# Tuning a helical minibinder against a reverse transcriptase-like protein

The starting design is a 71-residue minibinder that lays two helices against a reverse transcriptase-like protein from the Terrabacteria group. All structures here are computed models, and the binding outcomes are predictions drawn from them, not measurements.

Target sequence: MKPLEVFTSTAFRDRKAGVGIVIRSSGQTVRVVRRPVGAHSRAEAAYRALLHGVWKARGTGARQIRVYSDNPDIVDQLTGRSEVPAELVGLYLQTRAILNAYRWSAVEHLPRERNAEAALAAFEALDQEASEPDLEMDDLDTLPLFSTSSTTR

Starting binder: MIDELRRLLEFIDELIEEYERIVRASSSGSREARRARRKLARLRRLKRLALRYMRWLERQQRRQRRRRRRQ

Structure prediction before any mutation:
Amino acid sequence: MKPLEVFTSTAFRDRKAGVGIVIRSSGQTVRVVRRPVGAHSRAEAAYRALLHGVWKARGTGARQIRVYSDNPDIVDQLTGRSEVPAELVGLYLQTRAILNAYRWSAVEHLPRERNAEAALAAFEALDQEASEPDLEMDDLDTLPLFSTSSTTR
Amino acid sequence: MIDELRRLLEFIDELIEEYERIVRASSSGSREARRARRKLARLRRLKRLALRYMRWLERQQRRQRRRRRRQ
């Protein structure tokens, strides 16, 4: 009955980003994802973190999710409170499609200081800078951004 | 990007089909049917947005292809 909680954060430097994702079920952490990605901006990185998080959460079988991001701008965009910049529309569309696959979903802002586990995971992913980001690609073959966006600069 | 949007549209269509099945299988007026109809409305709006965006990108690609750059 309780929604799965998905916490997402990013660390961004110089066209590279680390994605940190923490998935919790009933208050217990069941998965931590540390994933380097390419990104052209902090906003792009934040979208990719959230997108990857909602996709990974499908593997738990949960039908209801509550997703947190510490980037307030993308939360406003995803909840309809602000317009989506043209360069982010593709990521927005993919994220909205996956969210609609859940029976119930919500996207909420969580300040970074309350998102420490995900933020640390993101920093670890950036600090490690996996030399082969495509090696962490799961079977997300129906979601084009994971198959093609990992090579976008 | 256009290939990515095609795959996204296929994903959206699969979701639409799933919720249409739920509506057909549910009692008229049930909470499940009403929830599925709300999902369908959102997905159909999302599909229209994705289609408009893909057409816009196709026009931009056509305008900026190398064949037009010689002009």
């Amino acid at each position: 009955m309780k929604p799965l909680e998905v916490f997402t954060s990013t660390a961004f430097r110089d066209r590279k980003a680390g994605v940190g994702i923490v998935i919790r079920s009933s208050g217990q952490t069941v998965r931590v994802v540390r994933r380097p990605v390419g990104a052209h901006s902090r906003a792009e990185a934040a979208y990719r973190a959230l997108l990857h998080g909602v996709w990974k959460a499908r593997g738990t079988g949960a039908r209801q999710i509550r997703v947190y991001s510490d980037n307030p701008d993308i939360v406003d965009q995803l909840t309809g409170r602000s317009e989506v910049p043209a360069e982010l529309v593709g990521l927005y569309l993919q994220t909205r499609a996956i969210l609609n696959a859940y029976r119930w979903s919500a996207v909420e802002h969580l300040p970074r200081e309350r998102n420490a586990e995900a933020a640390l995971a993101a920093f670890e992913a950036l600090d490690q800078e996996a030399s082969e980001p495509d090696l962490e690609m799961d079977d997300l073959d129906t979601l084009p951004l994971f198959s093609t966006s990992s090579t976008t600069r | 990007m256009i290939d990515e949007l095609r795959r996204l549209l296929e994903f959206i269509d699969e979701l639409i089909e799933e919720y249409e099945r739920i509506v057909r299988a549910s009692s008229s007026g049930s909470r499940e049917a009403r929830r599925a109809r709300r999902k369908l409305a959102r997905l159909r709006r999302l599909k229209r947005l994705a289609l408009r965006y893909m057409r816009w990108l196709e026009r931009q690609q056509r305008r900026q292809r190398r064949r037009r750059r010689r002009q």

Binder helix 1 sets L8, F11, I12 and L15 along the target helix that carries L93, A97 and A101, with F11 also reaching target W55. Helix 2 gathers L46, L49, A50 and Y53 around target L93. Where the target helix gives way to a loop, binder Y19 and K39 hydrogen-bond to its backbone. Each candidate is made from the best design so far, which I call the template, and judged against it.

## Helix 1 near target W55 and P144

The way I see it, F11Y with K39P is a predicted loss for binding. Binder F11 sits against target W55, A97 and I98, while K39 hydrogen-bonds to the backbone of target N100 and Y102. The candidate has no reliable pose. Burying a hydroxyl could be costly, as could replacing lysine with a helix-disrupting proline, and I can't separate the two.

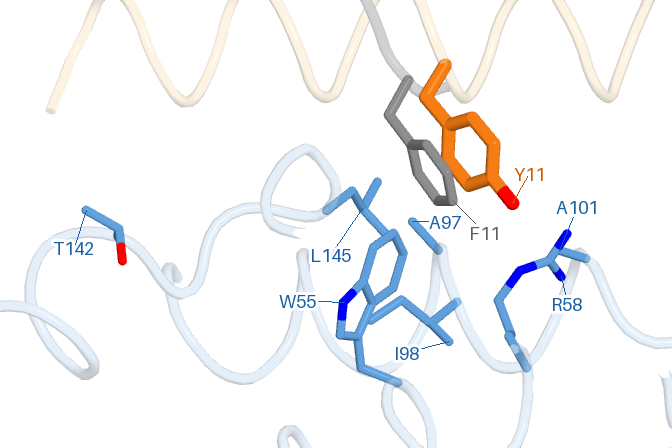
F11Y near target W55, A97 and I98, with the old side chain gray, the new one orange and target residues blue. Only one of the repeated predictions is pictured each time, with dashes for its possible hydrogen bonds; the text counts only contacts that most of the models share.

There is reason to expect that R7H makes binding neither stronger nor weaker. The arginine rests against target P144, and the histidine's placement is uncertain. The tie suggests that this contact has no special need for arginine, and the template stays as it is.

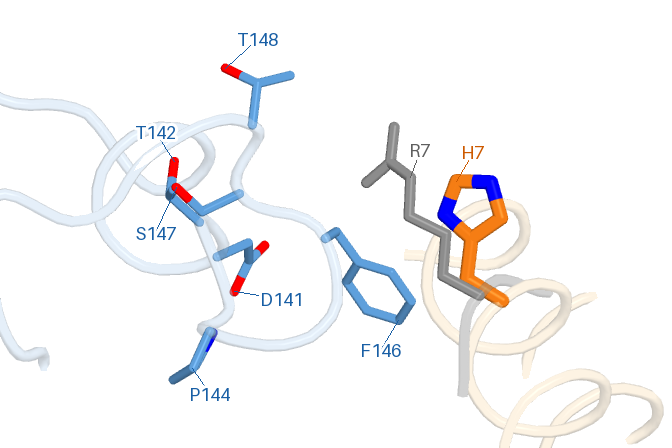
R7H beside target T142, P144 and F146.

If the binder is given F11L, it will likely bind the target worse. Leucine is still hydrophobic, but it lacks the broad ring that meets target W55, A97 and I98. Poorer filling of that patch is my inference, since the model can't place this candidate with confidence.

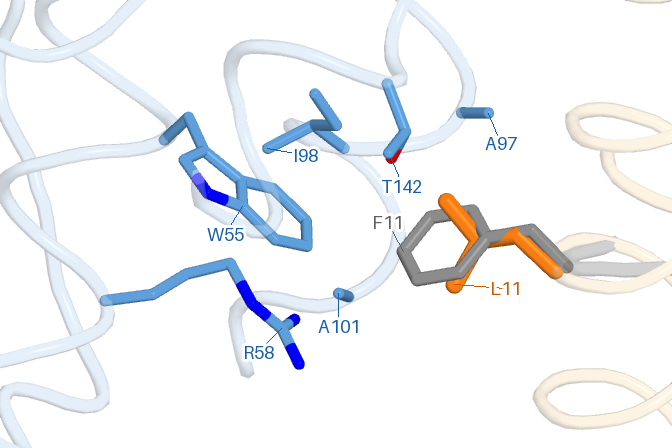
F11L with target W55, A97 and I98.

## Helix 2 along target V89 to A97

With Y53H, predicted engagement with the target intensifies, and this candidate becomes the template. Histidine touches target V89 and L93 just as tyrosine does. A smaller polar ring may suit this edge of the interface, but the contacts don't explain the gain.

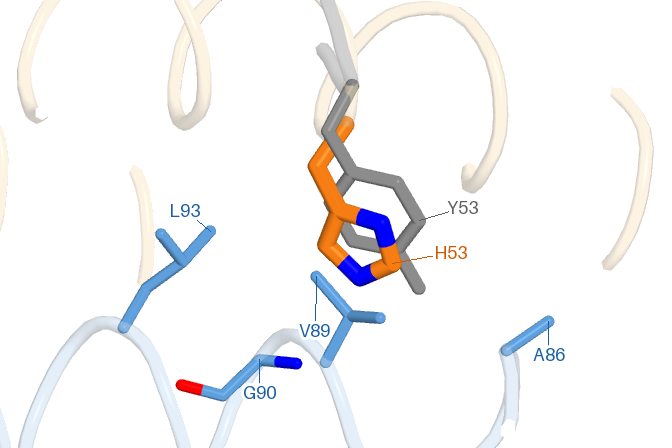
Y53H next to target V89 and L93.

Against the new template, L46I is predicted to underperform. Binder L46 lies across target R96 and A97, and no dependable pose emerges with isoleucine. The two have the same volume, so I suspect shape: isoleucine branches closer to the backbone and has fewer comfortable orientations in a helix.

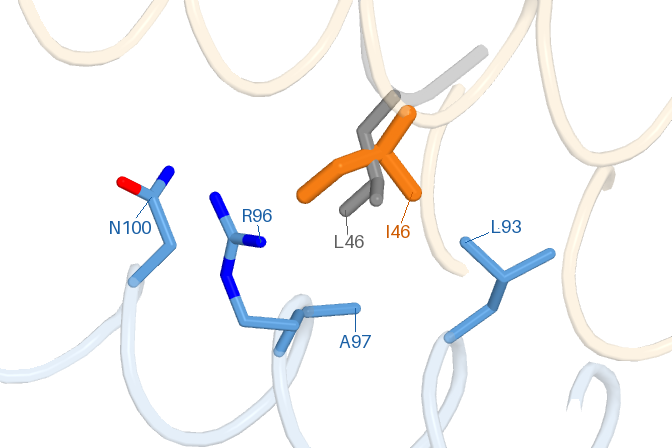
L46I facing target L93, R96 and A97.

## Around target N100 and R103

As I see it, Y19W is a large predicted gain for binding, and it joins the template. Binder Y19 by now only grazes target N100 and A101. Tryptophan hydrogen-bonds to the N100 backbone and lies against target R103, although binder K39 loses its own bond to that backbone. An indole offers both an NH donor and a wide face for arginine to rest on, which plausibly explains the gain.

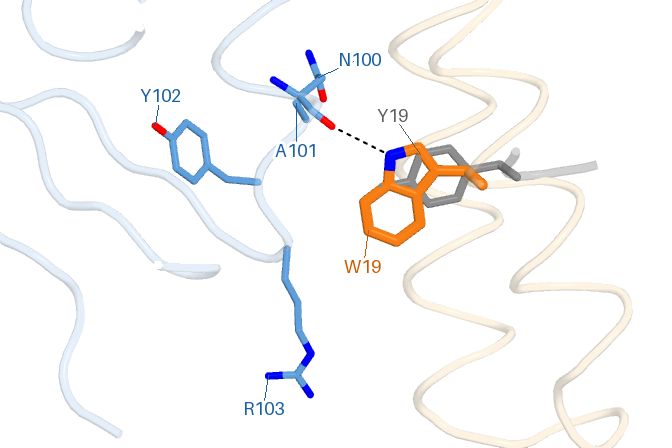
Y19W beside target N100, A101 and R103.

There is reason to expect that W19K with K39E makes binding much weaker. In the template, both binder residues touch target R103 and donate hydrogen bonds, W19 to the backbone of target N100 and K39 to that of Y102. The candidate's pose is unreliable, but it has no indole here, and a glutamate side chain can't donate to a backbone carbonyl. Either mutation could be responsible.

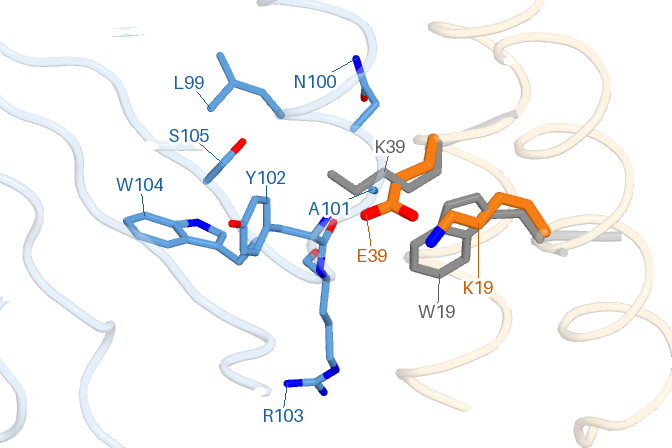
W19K and K39E laid onto the template's pose, near target N100, Y102 and R103.

Given E32D, the binder will likely bind the target no differently. Neither acid holds a steady target contact, and the charge is unchanged, so a tie makes sense. The template keeps E32.

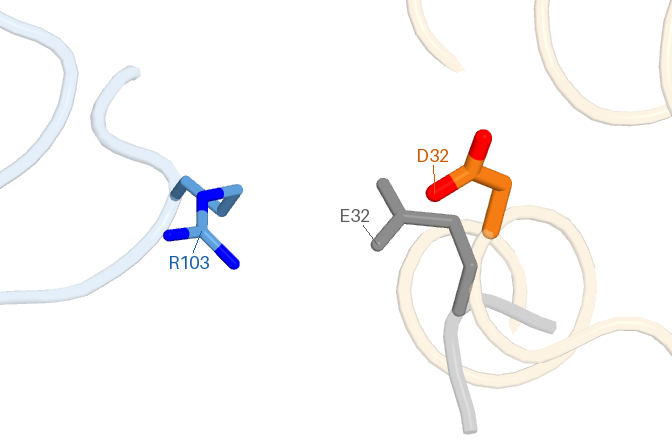
E32D and target R103.

## The surface around target G90 and L93

The L5M variant's engagement with the target is predicted to intensify, and M5 is carried forward. Leucine just brushes target L93, whereas methionine brushes G90 as well. Farther off, binder K39 regains its bond to the target N100 backbone and binder R42 bonds to N100, while W19 loses its bond there and K39 leaves target R103. The gain could come from methionine's flexible reach or from that rearrangement.

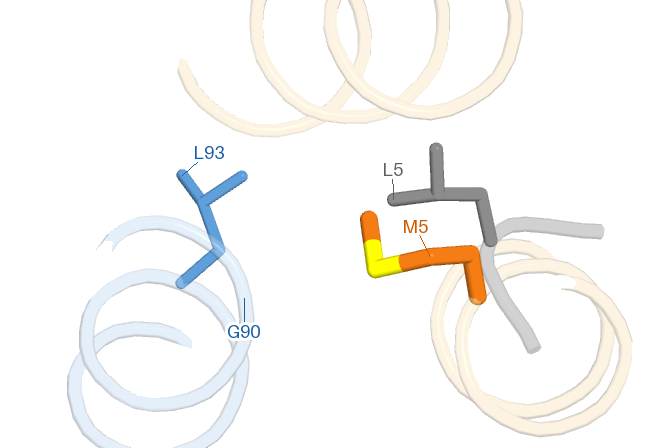
L5M near target G90 and L93.

Set against the template, A50K is predicted to fall far short. Binder A50 makes only glancing contact with target L93, and the lysine candidate can't be placed reliably. My guess is that a long, charged side chain fits badly beside this hydrophobic surface. A light contact doesn't always mean spare room.

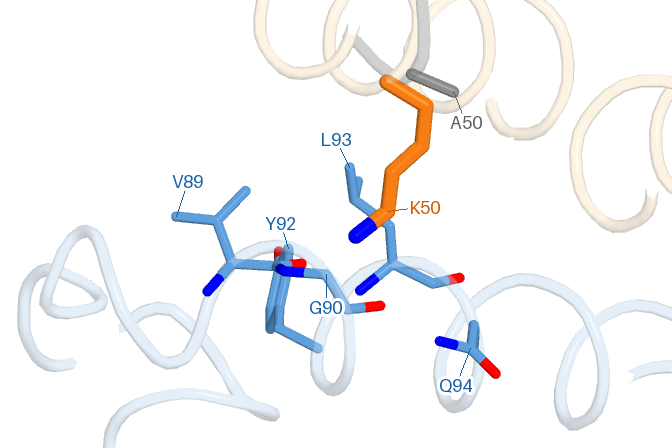
A50K laid onto the template's pose, near target V89, Y92 and L93.

To my eye, L8I with L15I is a large predicted loss for binding. Binder position 8 trades target L93 and Q94 for G90 and L145, while position 15 stays on target A101. The whole pose shifts: binder I12 leaves target A97, L49 leaves L93, and R42 loses its bond to N100. Binder W19 and K39 recover their earlier contacts with target N100 and R103, apparently without making up the difference. Beta branching at either site may upset the seating of helix 1.

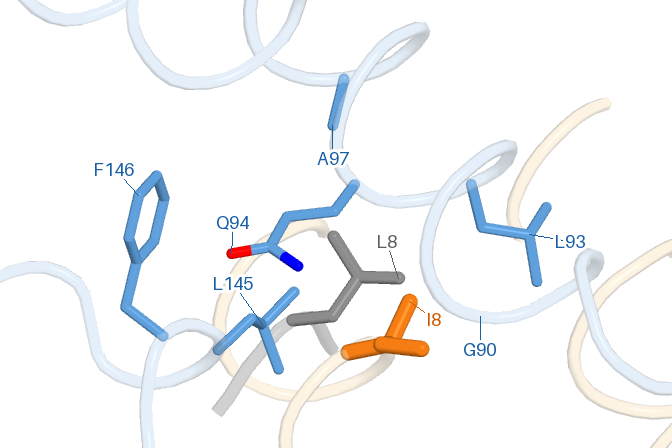
L8I among target G90, L93, Q94 and L145.

## The W55 patch and the end of the target helix

There is reason to expect that F11M makes binding much weaker. In this template, binder F11 nestles among target W55, R58, A97, I98 and L145. The methionine candidate yields no trustworthy pose, and I infer that a thin, flexible chain can't span these residues as a rigid ring does.

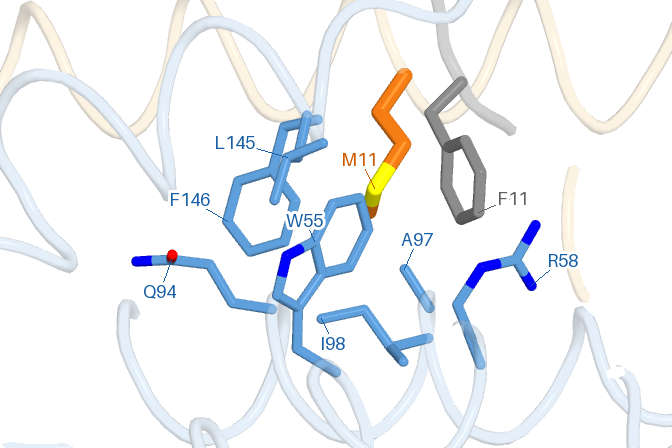
F11M surrounded by target W55, R58, A97, I98 and L145.

If the binder is given K39T, it will likely bind far worse. Lysine leans on target N100 and hydrogen-bonds to the backbone of N100 and Y102. Threonine scarcely reaches N100, and binder I12 also loses target A97. Threonine can donate a hydrogen bond, but it seems too short to do so across this gap.

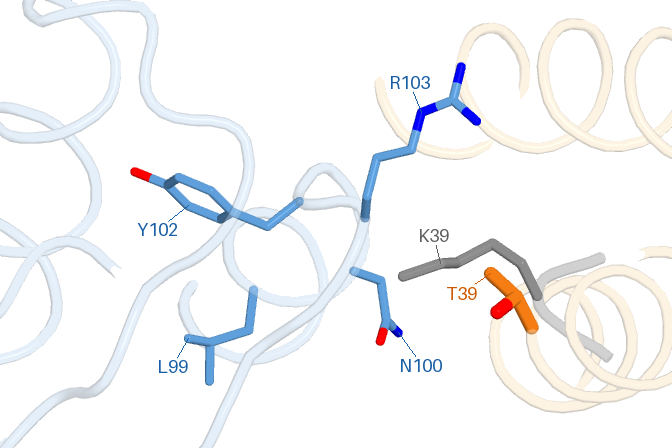
K39T opposite target N100, Y102 and R103.

With L15I alone, predicted engagement with the target fades. Both side chains contact target A101, and binder E4 even gains a hydrogen bond to target S147, so the contacts don't account for the loss. The drop is smaller than with L8I added on the same template, which suggests that L8I does harm of its own in that pair.

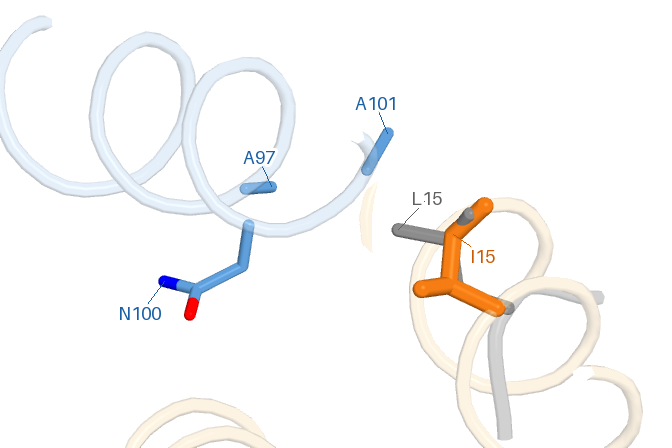
L15I beside target A97, N100 and A101.

Compared with the template, L43D with R45E is predicted to come out ahead, and both mutations are kept. Binder L43 simply rests against target N100, whereas aspartate hydrogen-bonds to it, a natural pairing with an amide. Position 45 has no steady target contact before or after. Binder K39 adds a bond from its own backbone to N100, R42 swaps its N100 bond for a packing contact, and E4 gains a salt bridge to target R48. D43 is the tempting explanation, but both mutations also make the binder less positive near an arginine-rich surface, and neither is tested alone.

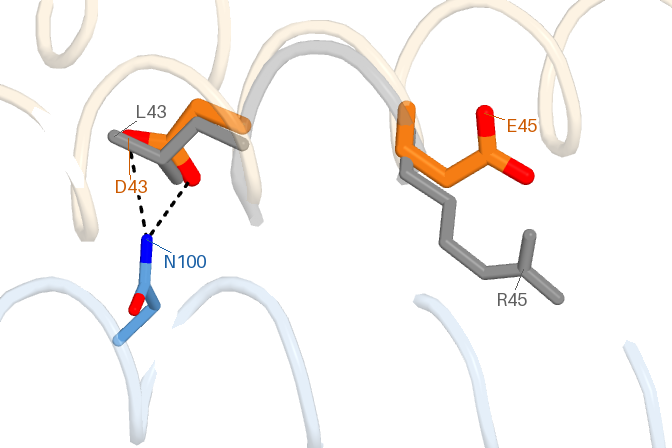
L43D and R45E with target N100.

The way I see it, F11T is a large predicted loss for binding. Phenylalanine's contacts with target W55, R58, A97 and I98 give way to a threonine contact with L145. The pose shifts, binder I12 comes off target A97, and binder L15 moves from target A101 to L145 and F146. It looks as though the ring holds helix 1 in register.

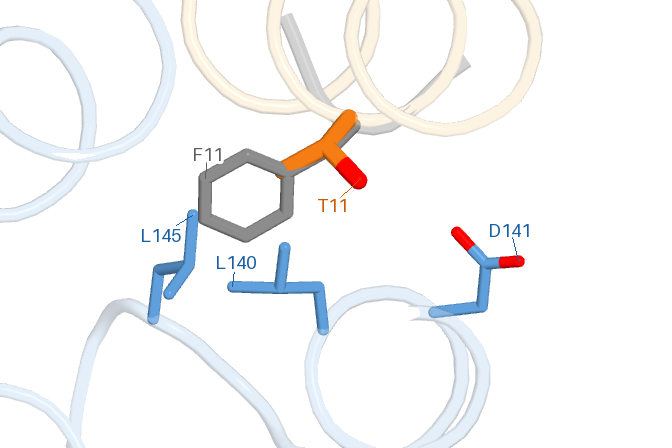
F11T near target L140, D141 and L145, with the old binder laid onto the new pose.

Expect F11E to make binding much weaker. Glutamate also leaves the target's W55 patch for L145 in a shifted pose. Binder I12 and L15 lose target A97 and A101, and E4 loses its bridge to R48, although binder E45 finds one with target R96. Even with target R58 nearby, the patch is probably too hydrophobic for a carboxylate.

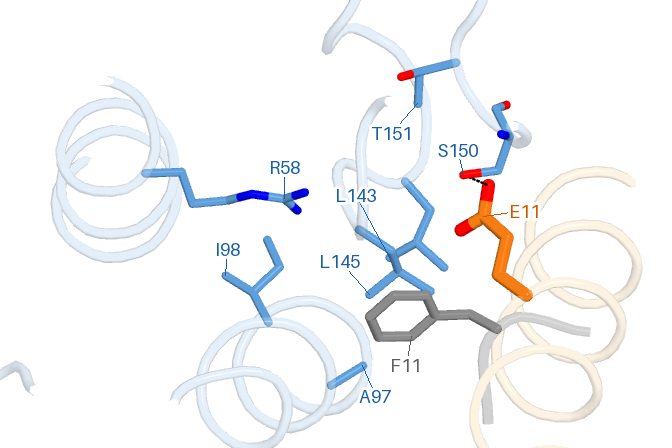
F11E with target R58, A97, I98 and L145.

## Near target R48, A101 and R103

Given E4T, the binder will likely bind about as well as before, so the template keeps E4. The salt bridge to target R48 is replaced by faint contacts with target Q94 and M137, and binder F11 loses touch with target R58. The bridge seems to be worth little, as is common where water competes for the charges.

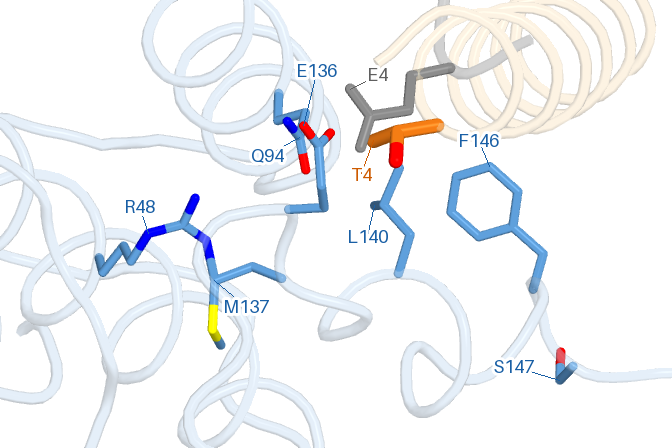
E4T near target R48, Q94 and M137.

With L15D and E32D together, predicted engagement with the target intensifies, and both enter the template. Binder D15 keeps leucine's contact with target A101, and position 32 goes from no steady contact to skimming target R103. Binder R7 picks up target L145 and F11 picks up A101, while E4 loses its bridge to R48. The earlier tie for E32D points toward L15D, but that was on a different template. A shorter residue at 15 may let helix 1 settle closer, or the added negative charge may help.

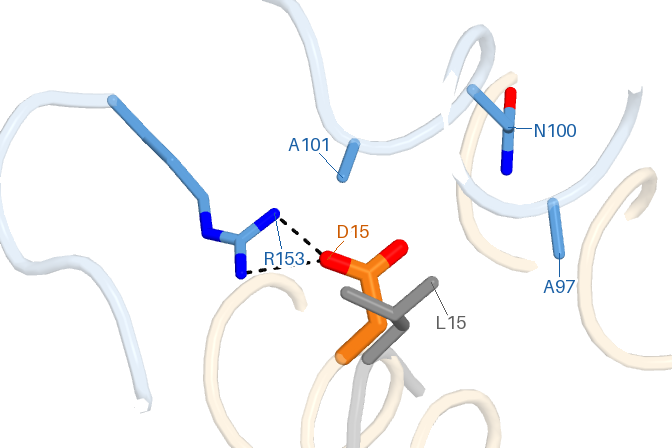
L15D beside target A97, N100, A101 and R153.

## The interface as a whole

That last candidate is the best overall, carrying L5M, L15D, Y19W, E32D, L43D, R45E and Y53H. It is predicted to bind far better than the starting design, and its interface is modeled with confidence.

Final binder: MIDEMRRLLEFIDEDIEEWERIVRASSSGSRDARRARRKLARDRELKRLALRHMRWLERQQRRQRRRRRRQ

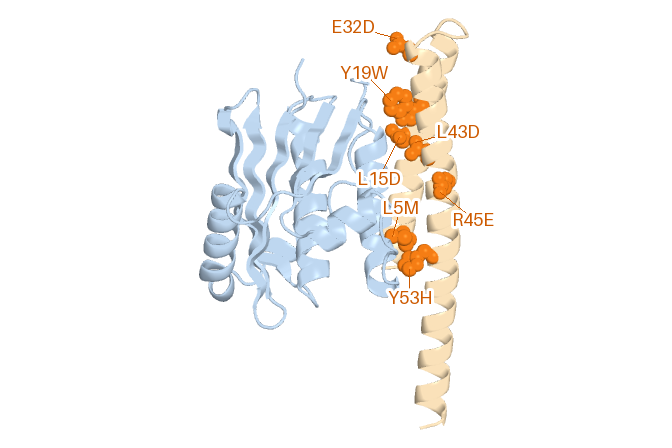
The final complex, with the target pale blue, the binder pale orange and side chains that differ from the start as orange spheres.

The predictions favor a closely fitted hydrophobic center. Binder F11 anchors it against target W55, A97 and I98, and leucine, methionine, threonine and glutamate all fare worse there. Around it, binder L8, I12, L46 and L49 cover the target helix from L93 to A97. Avoid lysine in place of A50, and be wary of swapping leucine for isoleucine, which loses at 15 and 46 and appears to hurt at 8.

Around target N100 to R103, the predictions favor polar partners with the reach to make hydrogen bonds. Keep binder K39, since every candidate that replaces it loses. Aspartates at 43 and 15 are welcome, though each arrives with a second mutation. Tryptophan at 19 brings the only large predicted gain in a single step, yet it is not among the final model's steady contacts, so its lasting role is uncertain.

Toward target V89 and G90, the favored binder residues are a flexible methionine at 5 and a compact histidine at 53. The single mutations at 4, 7 and 32 make little predicted difference, so those positions look like places to vary while F11, its hydrophobic neighbors and K39 stay put.